Interviewer: The target is a Nudix hydrolase domain-containing protein from Micromonosporaceae: MSGRKRAAAIIVRDRRVLMVHERSRRQGLREWWTLPGGGIDPGETAEDAVRREVLEEVGLVVKEARYLQDLPYPSGMTSVFVCTVADGEPQLGPHLGGPEPVGLDWVPLPEVQPGIEGVLPVPPMIVALPLE

The starting minibinder has 81 residues: GLTVELEYEFLPDDDGDFKEMVIGVTINGKVRRIPFPYKDKEEAEKLLEELKEKLAKAKSPEEALRIFRDHLKEKLQELAR

The predicted pose of the binder on its target:
Amino acid sequence: MSGRKRAAAIIVRDRRVLMVHERSRRQGLREWWTLPGGGIDPGETAEDAVRREVLEEVGLVVKEARYLQDLPYPSGMTSVFVCTVADGEPQLGPHLGGPEPVGLDWVPLPEVQPGIEGVLPVPPMIVALPLE
Amino acid sequence: GLTVELEYEFLPDDDGDFKEMVIGVTINGKVRRIPFPYKDKEEAEKLLEELKEKLAKAKSPEEALRIFRDHLKEKLQELAR
Repeated sequence: MSGRKRAAAIIVRDRRVLMVHERSRRQGLREWWTLPGGGIDPGETAEDAVRREVLEEVGLVVKEARYLQDLPYPSGMTSVFVCTVADGEPQLGPHLGGPEPVGLDWVPLPEVQPGIEGVLPVPPMIVALPLE
Repeated sequence: GLTVELEYEFLPDDDGDFKEMVIGVTINGKVRRIPFPYKDKEEAEKLLEELKEKLAKAKSPEEALRIFRDHLKEKLQELAR
């Protein structure tokens, strides 16, 4: 089993997944959608990390996190969870480092959408989601 | 009729654990793109060639999209092992 380095949350409402719209200058000015998530801190489980990151990044309290699988993101092996959240609308959290979060979007499953030049709007794990 | 085109671009290396490419399929003019991790360019090229061969056999836009998604899902899971 590959080591887990990150955790990420799939949060679905009305057949759309919650995405963070990020911008980075590392390989030129690029924008993309990514799942709420981030690195697993020392002493955390992957589930601890996904609960923390969802609250920090999108302001939602995770009620249940169901482990789906580990998937290889370019930044590192990521534990992906399907999450249910408490009522409320997501709110973009403060930026503390890494790519700049510029917004939140509800992106239709399972679409790969035409978008920003050279960068797809959704991460690869979207192809693994059940279509029903 | 059905037109299916496959495109891809290998992105510059960075500090990540995996390299990244962008894989795109155009089905009857509708473009879909996905970033995709890989470790070895030769293996990535084999993945792309196999995908191209499968897409050439698609008989409908729905089948082409299914082939695209299923092939990439399988390869993503293989990479995760």

Where do they meet?

Designer: Every structure and outcome here is computed, not measured. Binder Asp17 and Phe18 meet the target's loop around Pro74, while Ile34 and Pro37 on the binder's third strand and Leu76 on its second helix cover a nonpolar patch around target Pro72 and Pro124. Mutations are always in the binder, and the partners I name are the target's.

Interviewer: The start is our incumbent. What about Ile23Met, Arg69Leu and Ala80Glu?

Designer: Ile23, on the second strand, has no steady partner; on the helix, Arg69 grazes Val127 and Ala80 rests on Pro72. The trial is a predicted loss, with no reliable placement. Charge beside Pro72 may be unwelcome.

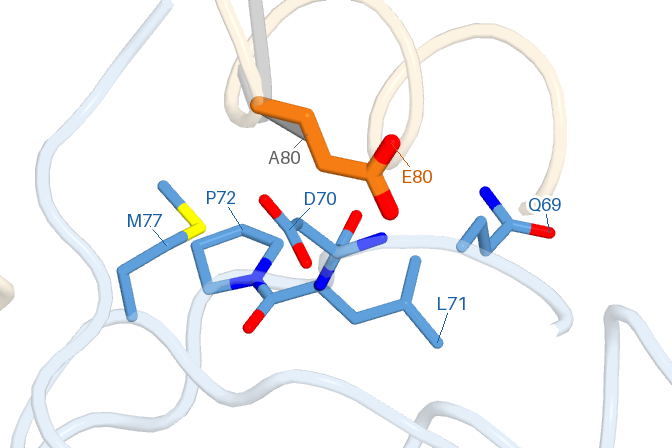
Ala80Glu is overlaid on the earlier pose near target Pro72, with the old side chain gray, the new orange and the target blue. Dashes in these pictures mark polar contacts in a single prediction; the discussion ignores those that don't recur across predictions.

Interviewer: Arg32Trp, Pro37Trp and Leu76Ser?

Designer: Arg32 lacks a steady partner; Pro37 and Leu76 both cover Pro72 and Pro124. This underperforms in silico, leaving the pose uncertain. Tryptophan could crowd that patch while serine leaves it exposed.

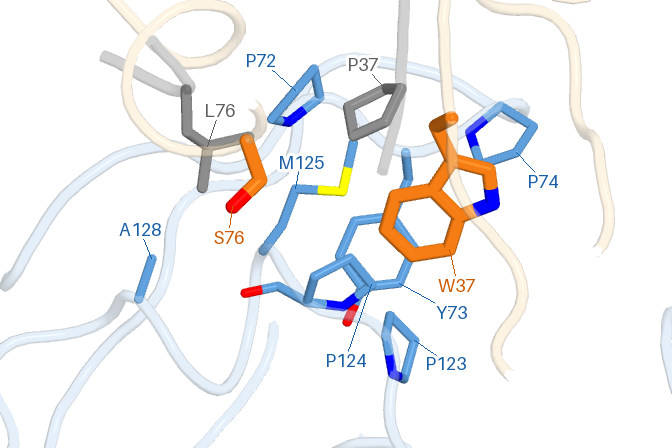
Pro37Trp and Leu76Ser appear with target Pro72 and Pro124.

Interviewer: Ile23Met, Arg69Glu and Arg81Glu?

Designer: Only Arg69 reaches the target, lightly, around Val127. The set is predicted to be harmful. No convincing complex forms, which those sparse contacts don't explain.

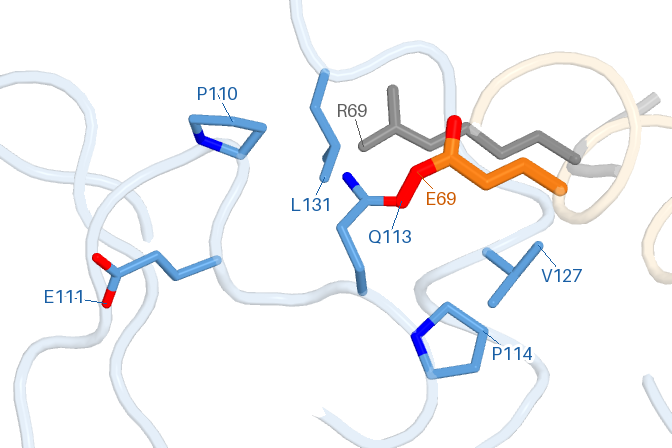
Arg69Glu is shown near target Glu111 and Val127.

Interviewer: Val31Lys, Pro35Ile and Gln77Leu?

Designer: On the third strand, Val31 has no steady partner and Pro35 skims Val122 and Pro124; helical Gln77 brushes Gln69. This is a large predicted gain and becomes the incumbent. Lys31 and Ile35 form backbone hydrogen bonds with Gly118 and Val122 respectively, and Ile35 meets target Trp32 and Pro121. Leu77 stays peripheral, while binder Arg32 now bonds to the backbone of Glu111 and Gly115. Replacing proline supplies a backbone NH, plausibly letting the strand pair with the target's loop, though no mutation is tested alone.

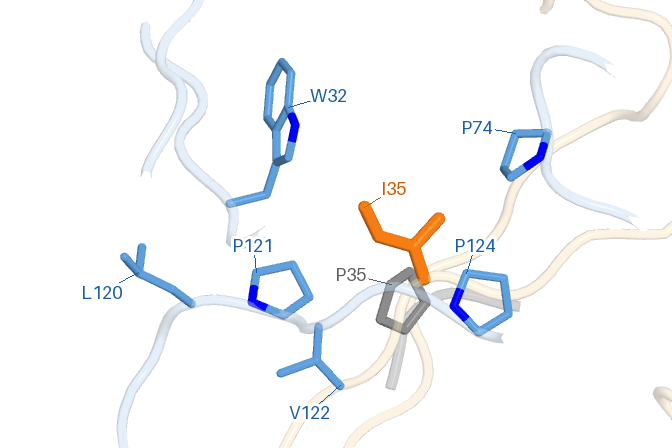
Pro35Ile appears with target Trp32, Pro121 and Val122.

Interviewer: Asp17Gln, Glu20Phe and Leu76Ile?

Designer: Asp17 bonds to Pro74's backbone, Glu20 leans on Pro74, and Leu76 contacts Leu71, Pro72, Pro124 and Val127. A large predicted loss follows, without a dependable pose. Isoleucine's branching may fit poorly, or the changes around Pro74 may be responsible.

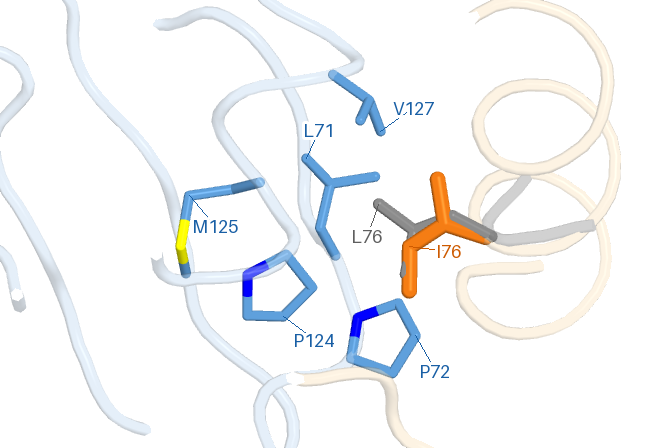
Leu76Ile is overlaid on the earlier pose near target Leu71, Pro72 and Pro124.

Interviewer: Phe18Trp, Arg32Tyr and Lys73Arg?

Designer: Phe18 lies against the Pro74 loop, Arg32 bonds to Glu111 and Gly115, and helical Lys73 touches Val127 and Ala128. The prediction is essentially unchanged, so the incumbent stays. Trp18 keeps the backbone bond to Pro74, Tyr32 loses arginine's bonds, and Arg73 gains one to Val127's backbone. These effects may cancel.

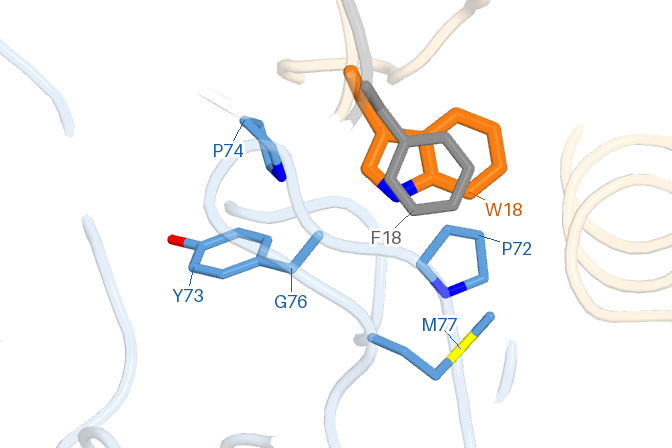
Phe18Trp is shown with target Pro72, Pro74 and Met77.

Interviewer: Phe36Leu, Leu76Glu and Leu79Phe?

Designer: Phe36 grazes Pro124, Leu76 covers the nonpolar patch, and Leu79 touches Pro72. The variant underperforms badly in silico and cannot be placed reliably. Burying glutamate's charge is a likely cost.

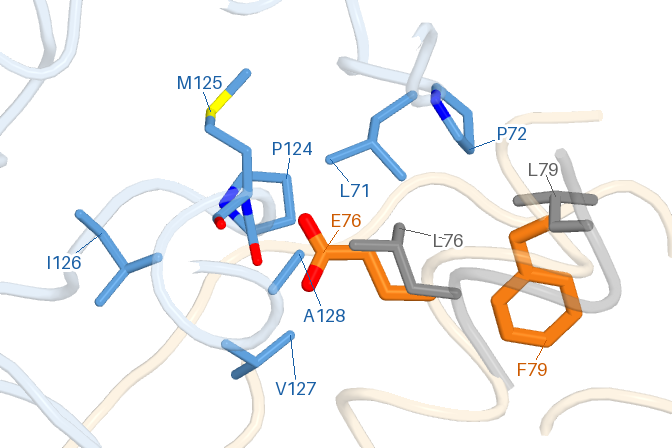
Leu76Glu and Leu79Phe are overlaid on the earlier pose near target Pro72 and Pro124.

Interviewer: Gly16Thr, Arg33Tyr and Ile35Ala?

Designer: Loop residue Gly16 skims Pro74, Arg33 contacts Val119 and Pro121, and Ile35 meets Trp32 and Pro121. This outperforms the incumbent in silico and replaces it. Thr16 settles against Pro74, Tyr33 covers Val119 and Pro121, and Ala35 gives up side-chain packing, yet both strand positions keep their backbone bonds to Val122. That suggests backbone matters more than bulk at 35.

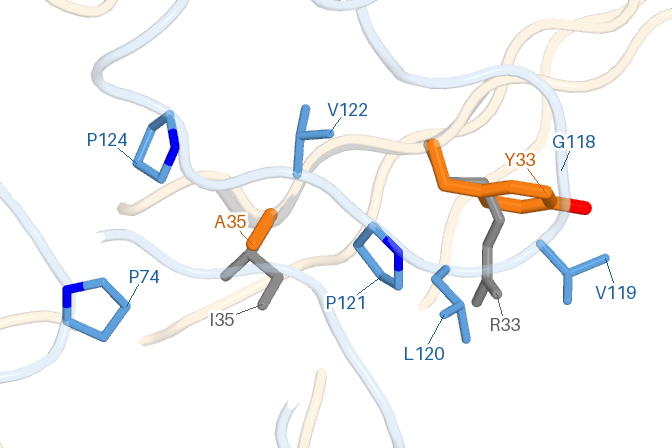
Arg33Tyr and Ile35Ala appear with target Val119, Pro121 and Val122.

Interviewer: Phe18Tyr, Pro37Tyr and Ala80Phe?

Designer: Phe18 contacts Pro72, Tyr73, Gly76 and Met77, Pro37 bridges Pro72 and Pro124, and Ala80 only brushes the target. The predicted loss is large. All three new rings touch Pro74, and binder residues 17 and 18 lose their backbone bonds to it. Crowding probably displaces the binder's loop.

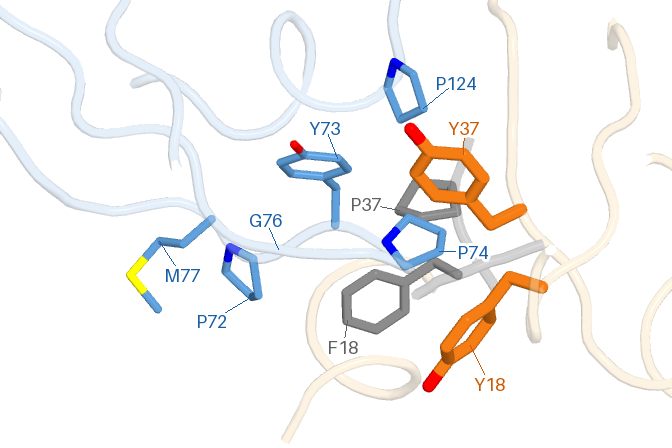
Phe18Tyr and Pro37Tyr are shown with target Pro72, Tyr73 and Pro74.

Interviewer: Ala35Gln, Pro37Thr and Arg69Glu?

Designer: Ala35 bonds to Val122, Pro37 spans the two prolines, and Arg69 now lies against Gln113 and Leu131. Together they are predicted to be very harmful, with no trustworthy pose. More polar strand residues may suit this greasy surface poorly, though the charge reversal could also matter.

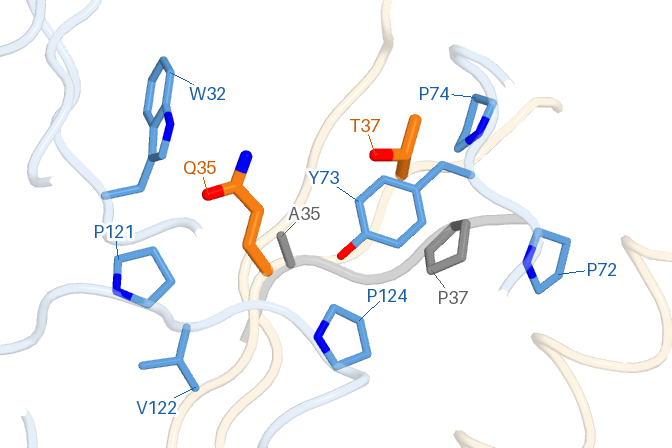
Ala35Gln and Pro37Thr appear with target Pro72, Val122 and Pro124.

Interviewer: Arg32His, Ile34Tyr and Arg69Asp?

Designer: Arg32 bonds to Glu111 and Gly115, Ile34 covers Val122 and Pro124, and Arg69 meets Gln113 and Leu131. It is a large predicted loss. The pose shifts: His32 keeps only the Gly115 bond, Tyr34 loses Pro124, and Asp69 merely grazes Pro110. Histidine may lack the reach, and tyrosine may be too bulky.

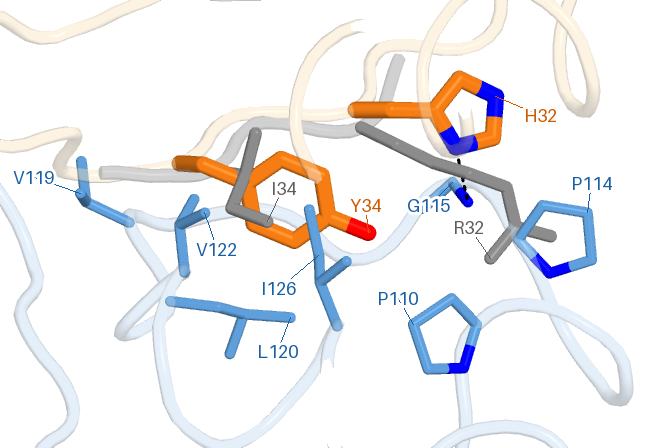
Ile34Tyr and Arg32His are shown with target Pro114, Gly115 and Val122.

Interviewer: Glu20Leu, Phe68Val and Lys73Gly?

Designer: Glu20 touches Pro74, helical Phe68 rests on Pro114, and Lys73 meets Val127 and Ala128. In silico this underperforms severely, and the placement is unresolved. Smaller side chains probably sacrifice packing, and glycine may loosen the helix.

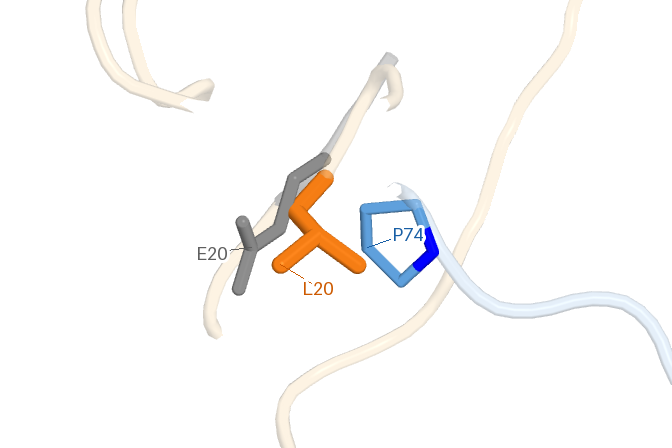
Glu20Leu is overlaid on the earlier pose beside target Pro74.

Interviewer: Leu11Arg, Tyr33Gln and Phe68Asn?

Designer: Loop residue Leu11 brushes Arg30, Tyr33 covers Val119 and Pro121, and Phe68 touches Pro114. The trial is predicted to be harmful. Arg11 sits close to target Arg30, Gln33 trades packing against Val119 for a hydrogen bond, and Asn68 still reaches Pro114. Charge repulsion and lost aromatic surface are both plausible causes.

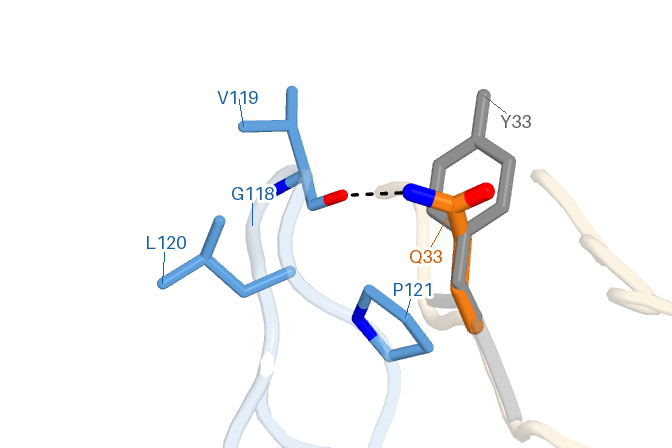
Tyr33Gln appears with target Val119 and Pro121.

Interviewer: Asp17Asn, Leu76Gln and Ala80Leu?

Designer: Asp17 contacts Pro74 and Gly76, Leu76 covers Leu71, Pro72 and Pro124, and Ala80 skims that patch's edge. The result is a large predicted loss with no credible pose. Polarity at 76 is again a suspect.

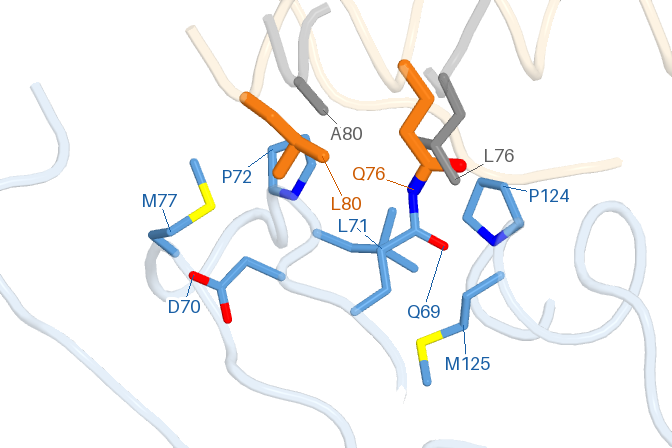
Leu76Gln and Ala80Leu are shown with target Leu71, Pro72 and Pro124.

Interviewer: Lys31Val, Tyr33Arg and Ala35Pro?

Designer: Lys31 pairs with Gly118's backbone, and Tyr33 and Ala35 with Val122's. Restoring these starting residues is predicted to be very harmful. Those bonds all vanish, although Pro35 touches Pro121 and Val122. Arg33 paired with Val122 in an earlier incumbent, so proline's missing NH is a likelier cause, with Val31 possibly contributing.

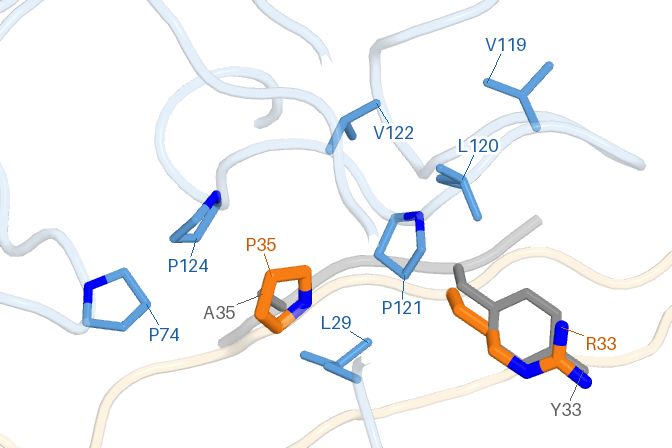
Tyr33Arg and Ala35Pro appear with target Pro121 and Val122.

Interviewer: Tyr33Ala, Pro37Val and Arg69His?

Designer: Tyr33 covers Val119 and Pro121, Pro37 bridges Pro72 and Pro124, and Arg69 meets Gln113 and Leu131. This underperforms in silico. Ala33 loses Val119, Val37 loses Pro124, His69 moves to Val127, and binder Arg32 releases Pro114 and Gly115. New contacts, including a salt bridge from binder Asp14 to target Arg26, apparently don't compensate.

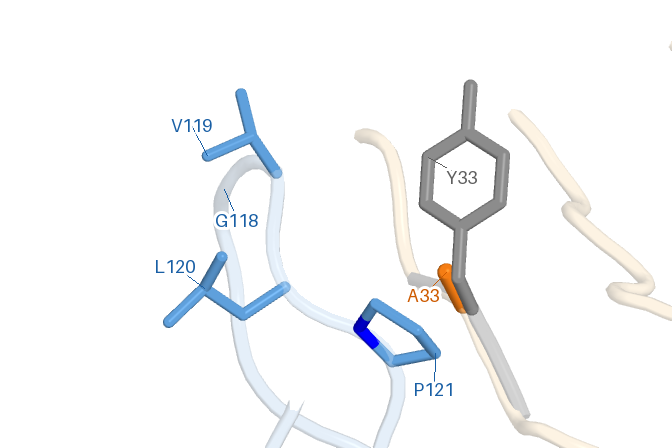
Tyr33Ala is shown with target Val119 and Pro121.

Interviewer: Which design comes out best?

Designer: The one carrying Gly16Thr, Val31Lys, Arg33Tyr, Pro35Ala and Gln77Leu, a large predicted gain over the start with a confidently modelled interface: GLTVELEYEFLPDDDTDFKEMVIGVTINGKKRYIAFPYKDKEEAEKLLEELKEKLAKAKSPEEALRIFRDHLKEKLLELAR

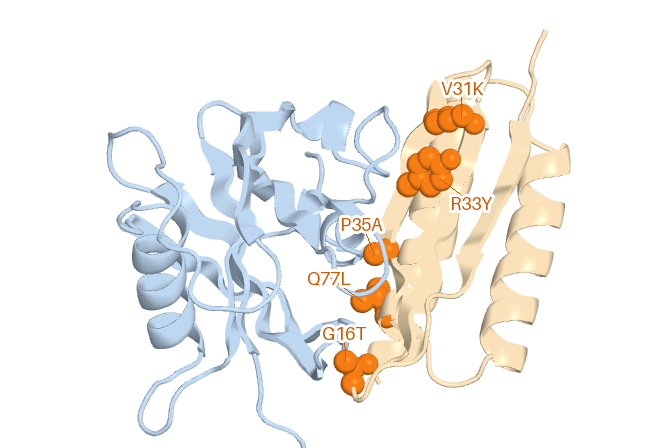
The final complex shows the target in pale blue and the binder in pale orange, with side chains that differ from the start as orange spheres.

Interviewer: So what does this target want?

Designer: Mutations came in groups, so individual preferences are inferences. The predictions favor a strand whose backbone at binder positions 31, 33 and 35 pairs with target Gly118 and Val122. Alanine suffices at 35, tyrosine at 33 covers Val119 and Pro121, and arginine at 32 reaches the target's backbone, though it seems replaceable.

They also favor nonpolar Ile34, Pro37 and Leu76 over the target's Pro72 and Pro124 patch, Phe68 against Pro114, and phenylalanine or tryptophan at 18, in a loop hydrogen-bonded to Pro74. They disfavor designs with proline at 35, large aromatics at 34 or 37, acidic residues at 69, or any tested replacement for Leu76, even isoleucine.